Student: How does an antibody grip a mostly helical surface where acidic and basic side chains sit among small nonpolar patches? The target is a bacterial RidA family protein: MQQRIPVITPEAPAAIGPYSQAVRTDSFLFTSGIIPIDIQTGGISEGSIEEHAHLVFRYLSAVAEAAGTCLARAVKVTIFLTDIAHFQQVNAVYTQYFNEPYPARTALQVAALPKGAMIEVEAVILL

The starting antibody Fv is: VH: QVQLQQSGPRLVRPSQTLSLTCAISGDSVTRRFAAWSWIRQSPSRGLEWLGRTHYVREWVNKYAVSVESRITVNPDTSRNQFTLQLNSVTPEDTALYYCARSPFTPRKWIVIDYWGQGTLVTVSS VL: QSALTQPASVSGSPGQSITISCTGTSSDVEGIIFVHWYQQHPDKAPKVLLYEGKKRASGVSSRFSGSKSGNTASLTISGLQAEDQADYHCQSLGPGERLVFGGGTKLTVL

Backbone model:
Amino acid sequence: MQQRIPVITPEAPAAIGPYSQAVRTDSFLFTSGIIPIDIQTGGISEGSIEEHAHLVFRYLSAVAEAAGTCLARAVKVTIFLTDIAHFQQVNAVYTQYFNEPYPARTALQVAALPKGAMIEVEAVILL
Amino acid sequence: QVQLQQSGPRLVRPSQTLSLTCAISGDSVTRRFAAWSWIRQSPSRGLEWLGRTHYVREWVNKYAVSVESRITVNPDTSRNQFTLQLNSVTPEDTALYYCARSPFTPRKWIVIDYWGQGTLVTVSS
Amino acid sequence: QSALTQPASVSGSPGQSITISCTGTSSDVEGIIFVHWYQQHPDKAPKVLLYEGKKRASGVSSRFSGSKSGNTASLTISGLQAEDQADYHCQSLGPGERLVFGGGTKLTVL
């Protein structure tokens, strides 16, 4: 019997709509897409694409830890960008949060992201 | 207040294993959002992070590439401590060794907020 | 080889301001946007002064401030005092959530 258990942590942007920060099953954690929200203001944090990428990966790590796992156990990462020209800069940041064996990864350009964000990341992480 | 108290030998012969212990008071080695590190300092290399252990659901270790084939960091939850084991030492491993704590929260990401007192380990015949 | 580069030494007179730099290489640091700073007196363990470039640790004087421009972080000490004579280390994140330190800077107060 599989269960779906929502994950909540004050260390990442709160869910402000009909979604959870993440949902865990028996074997996997599925995170929501995370954008670089400043938790104090509720808007997009100021800064460069690199600073936004760092913030998103730190939030993903906090969500993983709240679920009893860690970012190093990720099996799939999806990176959404409003400008694919940023990919090399995001990749330089990405290498600081992941190591071998690397998760499977998709990166793509989208027309827009919520709140005008430049980057959104979601992950599937082993429990 | 968190305190980290180190113990272990100060002289180790080449090819042997260097083993140090860090006892924790005022905190738990299993504290969420915290990791427990070993760092060494020498005149030629300055401060050098060696590795850490971190408890989530199981122990997760991370090691510096330069020592990853020789190092183990082991927690001991019953004694609330963690150890460094560095195998096959050479005189280049002579250094002042520190244990340390790092939070893993987004606001204090990987800062080292508590250090042990340091243990000078000499590797020589 | 990834490195955070610091000057080996810096000196100043009491009452002056001094700045210590910490610069990353382009291959490892274009994605590193924060630096932590530590002060280490002789025969003592390091202690954190600033984290995330500019946030002061508890009990640290406002004479210590931090800034970042491009790939370089800076620690500024204003109103230099004799007790500021120490070694200063920068630290950031390297590949795979590994920690990396700069080579350290010896501050001499003349």
């Amino acid at each position: 019997m599989q269960q779906r258990i929502p994950v909540i942590t004050p260390e990442a942007p709160a869910a402000i709509g009909p979604y959870s920060q993440a949902v865990r099953t028996d074997s996997f954690l599925f995170t929501s897409g995370i954008i670089p929200i400043d938790i104090q203001t509720g808007g997009i944090s100021e800064g460069s694409i690199e600073e936004h990428a760092h913030l998103v990966f730190r939030y993903l790590s906090a969500v993983a830890e709240a679920a009893g796992t860690c970012l190093a156990r990720a099996v799939k990462v999806t990176i959404f960008l409003t400008d694919i020209a940023h990919f090399q800069q995001v990749n330089a940041v990405y290498t600081q949060y992941f190591n071998e064996p690397y998760p499977a990864r998709t990166a793509l350009q989208v027309a827009a992201l919520p709140k005008g964000a430049m980057i959104e990341v979601e992950a599937v992480i082993l429990l | 207040q968190v305190q980290l108290q180190q113990s272990g030998p100060r002289l180790v012969r080449p090819s042997q294993t260097l083993s140090l212990t860090c006892a924790i008071s005022g905190d738990s080695v299993t504290r969420r959002f915290a990791a427990w590190s070993w760092i060494r300092q020498s005149p030629s290399r300055g401060l050098e992070w060696l590795g850490r252990t971190h408890y989530v659901r199981e122990w997760v270790n991370k090691y510096a590439v330069s020592v990853e084939s020789r190092i183990t960091v082991n927690p001991d939850t019953s004694r609330n401590q963690f150890t460094l084991q560095l195998n096959s030492v050479t005189p280049e491993d002579t250094a002042l060794y520190y244990c340390a704590r790092s939070p893993f929260t987004p606001r204090k990401w990987i800062v080292i907020d508590y250090w042990g007192q340091g243990t000078l380990v000499t590797v020589s015949s | 080889q990834s490195a955070l580069t610091q000057p080996a030494s810096v000196s100043g007179s009491p009452g002056q301001s001094i700045t210590i730099s910490c610069t990353g290489t382009s291959s490892d640091v274009e994605g590193i946007i924060f630096v932590h700073w530590y002060q280490q007196h002789p025969d003592k363990a390091p202690k954190v002064l600033l984290y995330e470039g500019k946030k002061r640790a508890s009990g640290v004087s406002s004479r210590f401030s931090g800034s970042k421009s491009g790939n370089t972080a800076s620690l500024t000490i204003s109103g230099l005092q004799a007790e500021d004579q120490a070694d200063y280390h920068c630290q950031s994140l390297g590949p795979g959530e590994r920690l990396v330190f700069g080579g350290g800077t010896k501050l001499t107060v003349l």

Tutor: It has to match the charges while covering the nonpolar surface between them. All structures and outcomes here are computed predictions of binding, with nothing measured. Numbering runs sequentially along each chain, and antibody residues are marked heavy or light.

Student: With the starting design as the baseline, what does heavy P106L/R107Y with light G31D/I32Q do?

Tutor: It ranks far worse. In the baseline, heavy P106 nestles against target E11, R58, Y59 and A62, and its backbone hydrogen-bonds to R58. Leucine may spoil that compact fit, but the variant has no reliable pose, and any of the edits could be responsible.

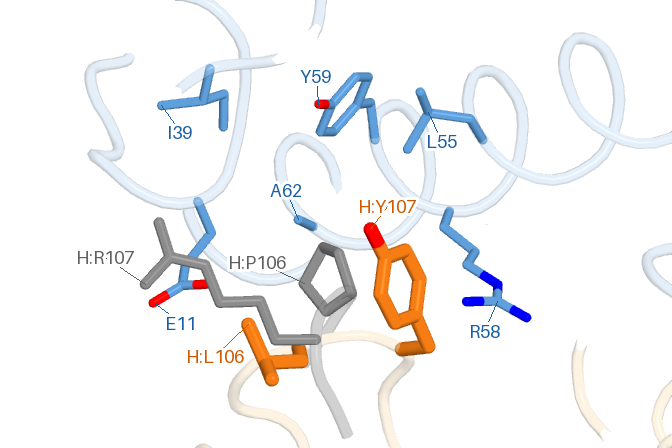
Heavy P106L/R107Y is overlaid on the earlier pose near target E11, R58, Y59 and A62, with old side chains gray, new ones orange and target residues blue. Throughout, dashed lines are the polar contacts of just the one model drawn; some don't hold up in repeat predictions, and the text doesn't count them.

Student: What about light E30D/I33E?

Tutor: The modelled interface deteriorates sharply, leaving no dependable placement. Light E30 has no steady contact in the baseline, whereas light I33 rests on target E50, E51 and H54. A glutamate there would plausibly be repelled by the acidic pair.

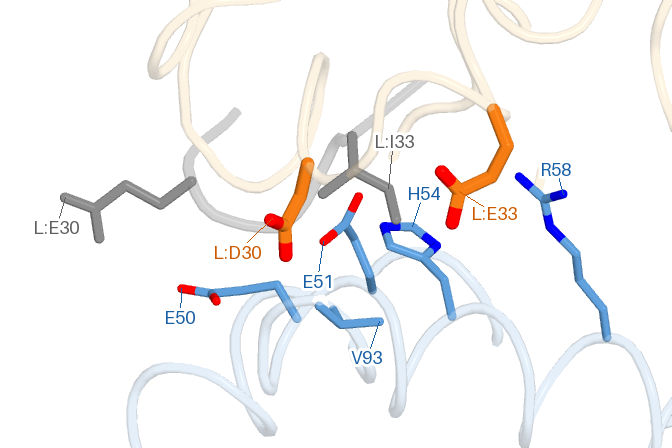
Light E30D/I33E is overlaid on the earlier pose near target E50, E51 and H54.

Student: And heavy F33Y/F104R with light E30S/E97L?

Tutor: The predicted effect is positive, and this becomes the baseline. Heavy Y33 keeps the ring's packing on target E11, A62 and E65, and now hydrogen-bonds to target T9 and the backbone of A62, as a hydroxyl allows. Heavy F104 only grazes target E65, but arginine forms a salt bridge with it.

Light S30 and L97 both brush target Q96, with light 97 giving up a backbone hydrogen bond there and its packing on target Y97. The heavy edits look the likelier contributors, though neither is isolated.

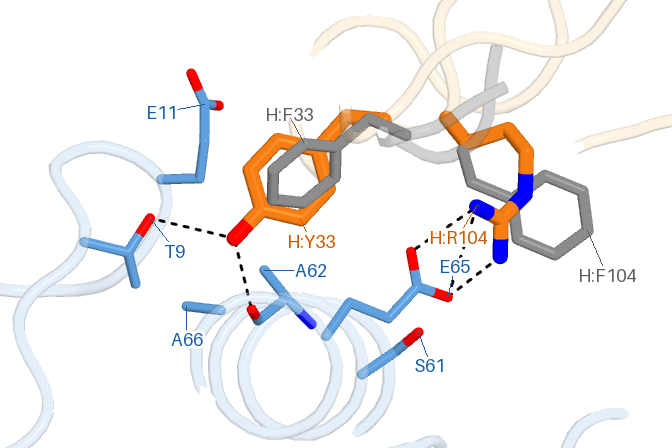
Heavy F33Y/F104R is shown with target T9, E11, A62 and E65.

Student: How does heavy R107N with light S30G fare?

Tutor: It ranks far below the baseline. Heavy 107 trades a faint touch on target Q40 for one on I39, and light 30 leaves target Q96. The pose shifts, costing heavy Y33 its hydrogen bonds and heavy R32 its packing on target A66. These peripheral positions may help hold the loops in place.

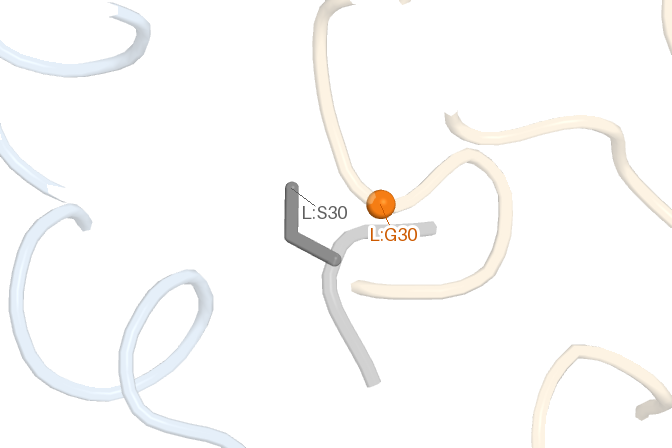
Light S30G is shown with the old binder overlaid on the new pose.

Student: What happens with heavy Y33T/P106Q/W109D and light E52W?

Tutor: Predicted binding is far worse, and the pose is uncertain. In the baseline, heavy P106 and W109 pack against target R58 while light E52 pairs with its charge. Replacing them together with the heavy Y33 ring probably dismantles the centre of the interface.

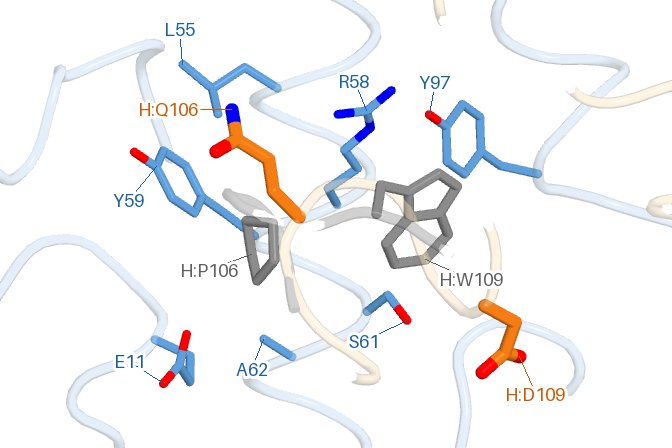
Heavy P106Q/W109D is overlaid on the earlier pose near target E11, R58, Y59 and Y97.

Student: And heavy Y33H/R57K/W109Q with light L97F?

Tutor: The predicted effect is strongly negative, with no trustworthy pose. Histidine may not reach the partners of heavy Y33, and glutamine lacks the broad face that heavy W109 lays on target R58 and Y97. Their effects cannot be separated from those at heavy R57, beside target G68, T69 and R73, or light L97, near target Q96.

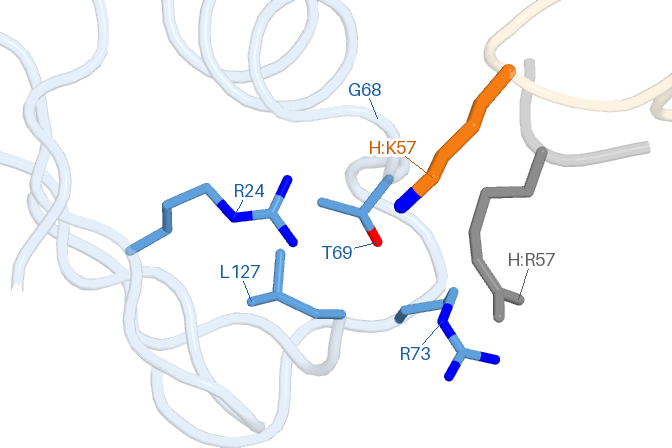
Heavy R57K is shown with target G68, T69 and R73.

Student: What does a round with light I32V/F34L give?

Tutor: It ranks worse. Light F34 spans target E51, H54 and R58, while leucine keeps only H54. Light 32 makes no steady contact either way, so the lost ring is the likelier cause, although some heavy chain packing also changes.

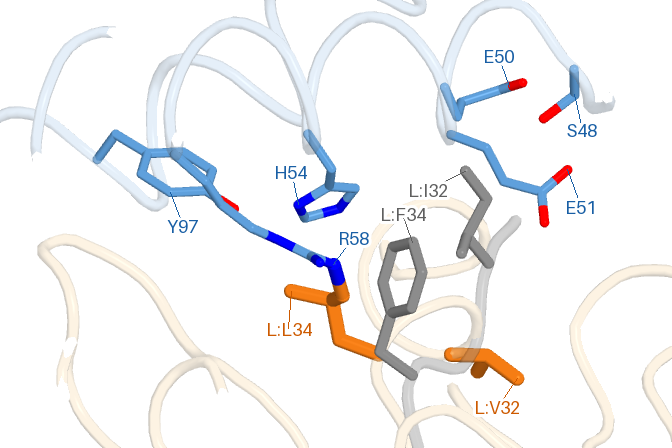
Light I32V/F34L is shown with target E51, H54 and R58.

Student: How about heavy V56A with light I32S?

Tutor: The modelled interface improves, and both edits carry forward. Heavy A56 keeps target E65 but releases T69, and light 32 still has no steady partner. Elsewhere, heavy R32 gains packing on target E65, heavy R57 on target L127, and light L97 on target Q96. Smaller side chains may let their neighbours settle closer.

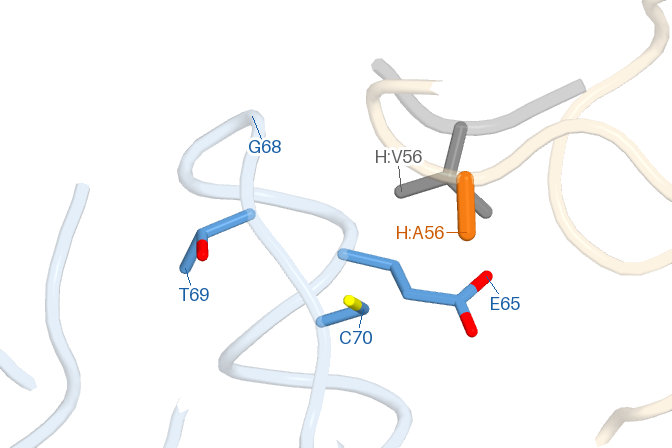
Heavy V56A is shown with target E65, G68 and T69.

Student: And heavy W109Y with light S32I?

Tutor: This is predicted to bind better and becomes the baseline. Heavy Y109 stays on target R58 but loses tryptophan's contact with target Y97. Light 32 returns to isoleucine, still without a stable contact. The contacts do not explain the gain.

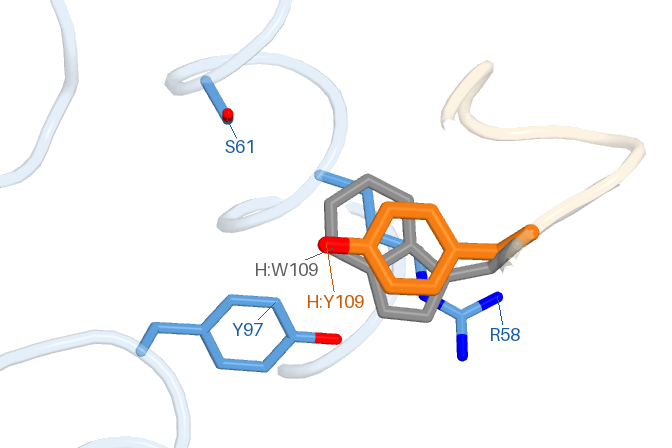
Heavy W109Y is shown with target R58, S61 and Y97.

Student: What comes of heavy Y33N/R57D/T105Y with light G94T?

Tutor: It ranks much worse and cannot be placed with confidence. Asparagine removes the heavy Y33 ring, and tyrosine may crowd the spot where heavy T105 meets target E11. Aspartate at heavy 57 might seem suited to nearby target R73, but any benefit is hidden in this combination. Light G94 only skims target Q96 beforehand.

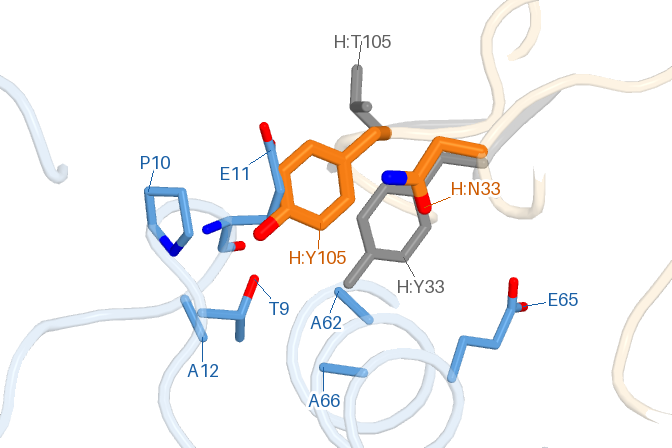
Heavy Y33N/T105Y is overlaid on the earlier pose near target T9, E11, A62 and E65.

Student: What about heavy Y33L/Y109W?

Tutor: The predicted effect is negative. Heavy L33 still covers target E11, A62 and E65, but loses the hydrogen bonds to target T9 and the A62 backbone. Heavy W109 regains target Y97. This suggests that packing alone is not enough at heavy 33, though the return to tryptophan may also cost something.

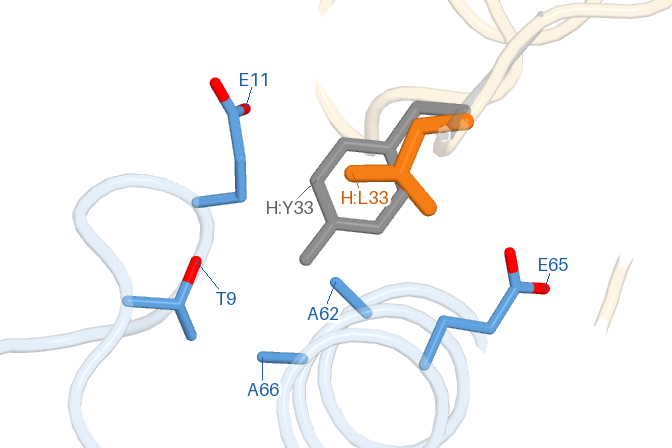
Heavy Y33L is shown with target T9, E11, A62 and E65.

Student: And heavy Y33W/T105V with light I33P/E52H?

Tutor: The modelled interface deteriorates greatly, and the antibody adopts a different pose. Heavy W33 lies on target E11, R58 and A62 without tyrosine's hydrogen bonds, and heavy 105 leaves target E11 to graze R58. Light 33 moves from target E51 to A72, while light 52 swaps its salt bridge with target R58 for a hydrogen bond to N99. The new contacts apparently fail to replace the old.

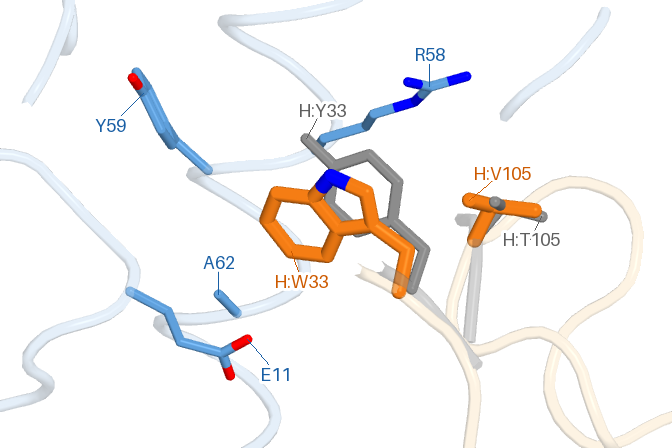
Heavy Y33W/T105V is shown near target E11, R58 and A62, with the old binder overlaid on the new pose.

Student: How does heavy R32A/Y33A/Y55M/Y109R rank?

Tutor: Far worse, with no convincing pose. The alanines remove side chains that cover target E11, A62, E65 and A66, and arginine at heavy 109 would put a positive charge beside target R58. Either could hurt. Heavy Y55 has only a marginal contact with target E65 to lose.

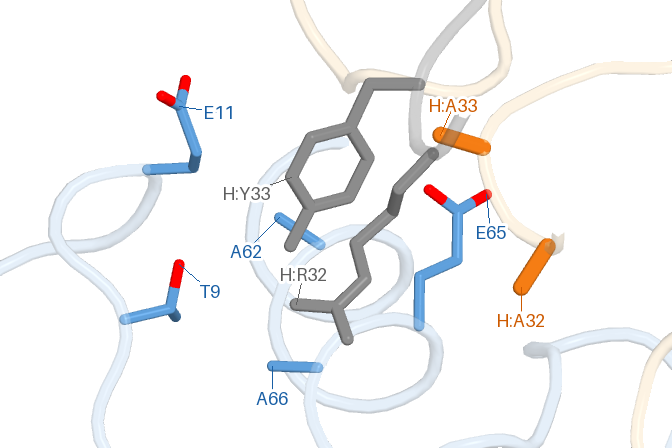
Heavy R32A/Y33A is shown with target T9, E11, A62, E65 and A66.

Student: What of heavy V29I/R57G with light S30G/I33V?

Tutor: It is predicted to bind much worse, and its placement is unresolved. In this baseline, light S30 lies against target H54 and hydrogen-bonds to Q96, while heavy R57 rests on target T69 and R73. Glycines remove those side chains and may loosen both loops. Light I33, on target E51, and heavy V29, with no steady contact, change more mildly but cannot be excluded.

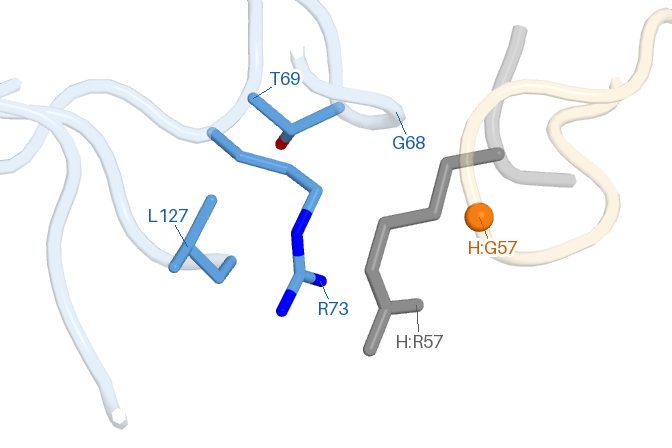
Heavy R57G is shown with target G68, T69 and R73.

Student: And heavy Y33F/R57G?

Tutor: The predicted effect is large and negative. Heavy F33 preserves the ring's packing but lacks the hydrogen bonds to target T9 and A62. Heavy G57 loses target T69 and R73 and just brushes G68. Removing the like charge beside R73 apparently does not make up for these losses, whose separate shares are unknown.

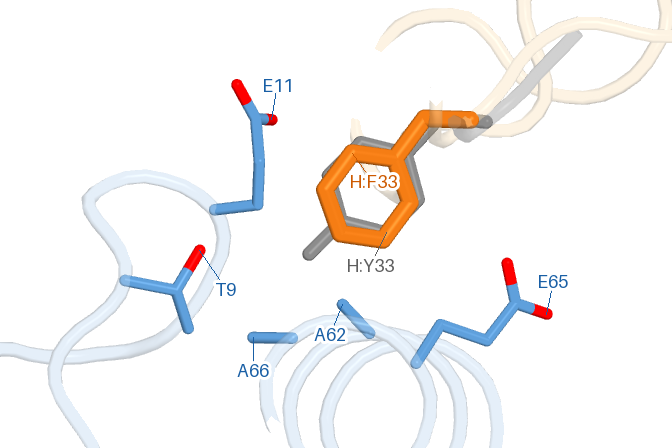
Heavy Y33F is shown with target T9, E11, A62 and E65.

Student: Which design comes out best overall?

Tutor: The baseline from the ninth round, which carries heavy F33Y/V56A/F104R/W109Y and light E30S/E97L. It ranks far better than the start, and its predicted interface is confident. Its sequence is: VH: QVQLQQSGPRLVRPSQTLSLTCAISGDSVTRRYAAWSWIRQSPSRGLEWLGRTHYAREWVNKYAVSVESRITVNPDTSRNQFTLQLNSVTPEDTALYYCARSPRTPRKYIVIDYWGQGTLVTVSS VL: QSALTQPASVSGSPGQSITISCTGTSSDVSGIIFVHWYQQHPDKAPKVLLYEGKKRASGVSSRFSGSKSGNTASLTISGLQAEDQADYHCQSLGPGLRLVFGGGTKLTVL

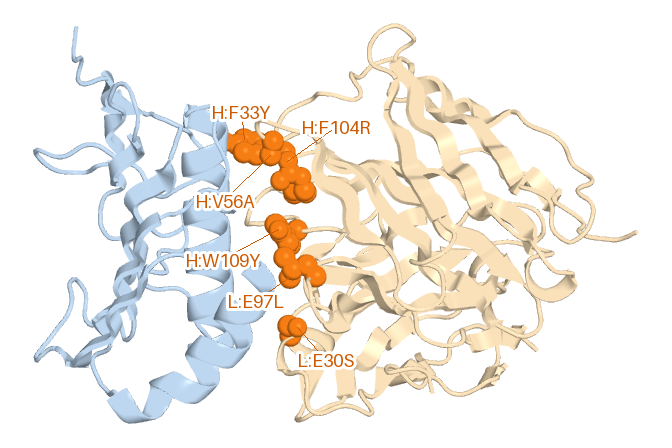
The whole final complex shows the target in pale blue and the binder in pale orange, with side chains that differ from the start as orange spheres.

Student: So what does this target want from a binder?

Tutor: The predictions favor tyrosine at heavy 33, packing on target E11, A62 and E65 while hydrogen-bonding to T9 and the A62 backbone. They favor surrounding target R58 with compact heavy P106 and the rings of heavy Y109 and light F34, with light E52 as its counter-charge. Target acids meet basic partners: heavy R104 pairs with target E65, and framework light K68 with target E51.

At the edges, the favored design has a small heavy A56, a long heavy R57 against target T69 and R73, a polar light S30 bonding to target Q96, and nonpolar light I33 and L97.

Because the edits come in groups, these preferences are inferences. With that caution, the predictions argue against removing the ring or hydroxyl of heavy Y33, putting glycine at heavy 57 or light 30, stripping the packing around target R58, and adding like charges beside target R58 or the E50 and E51 pair.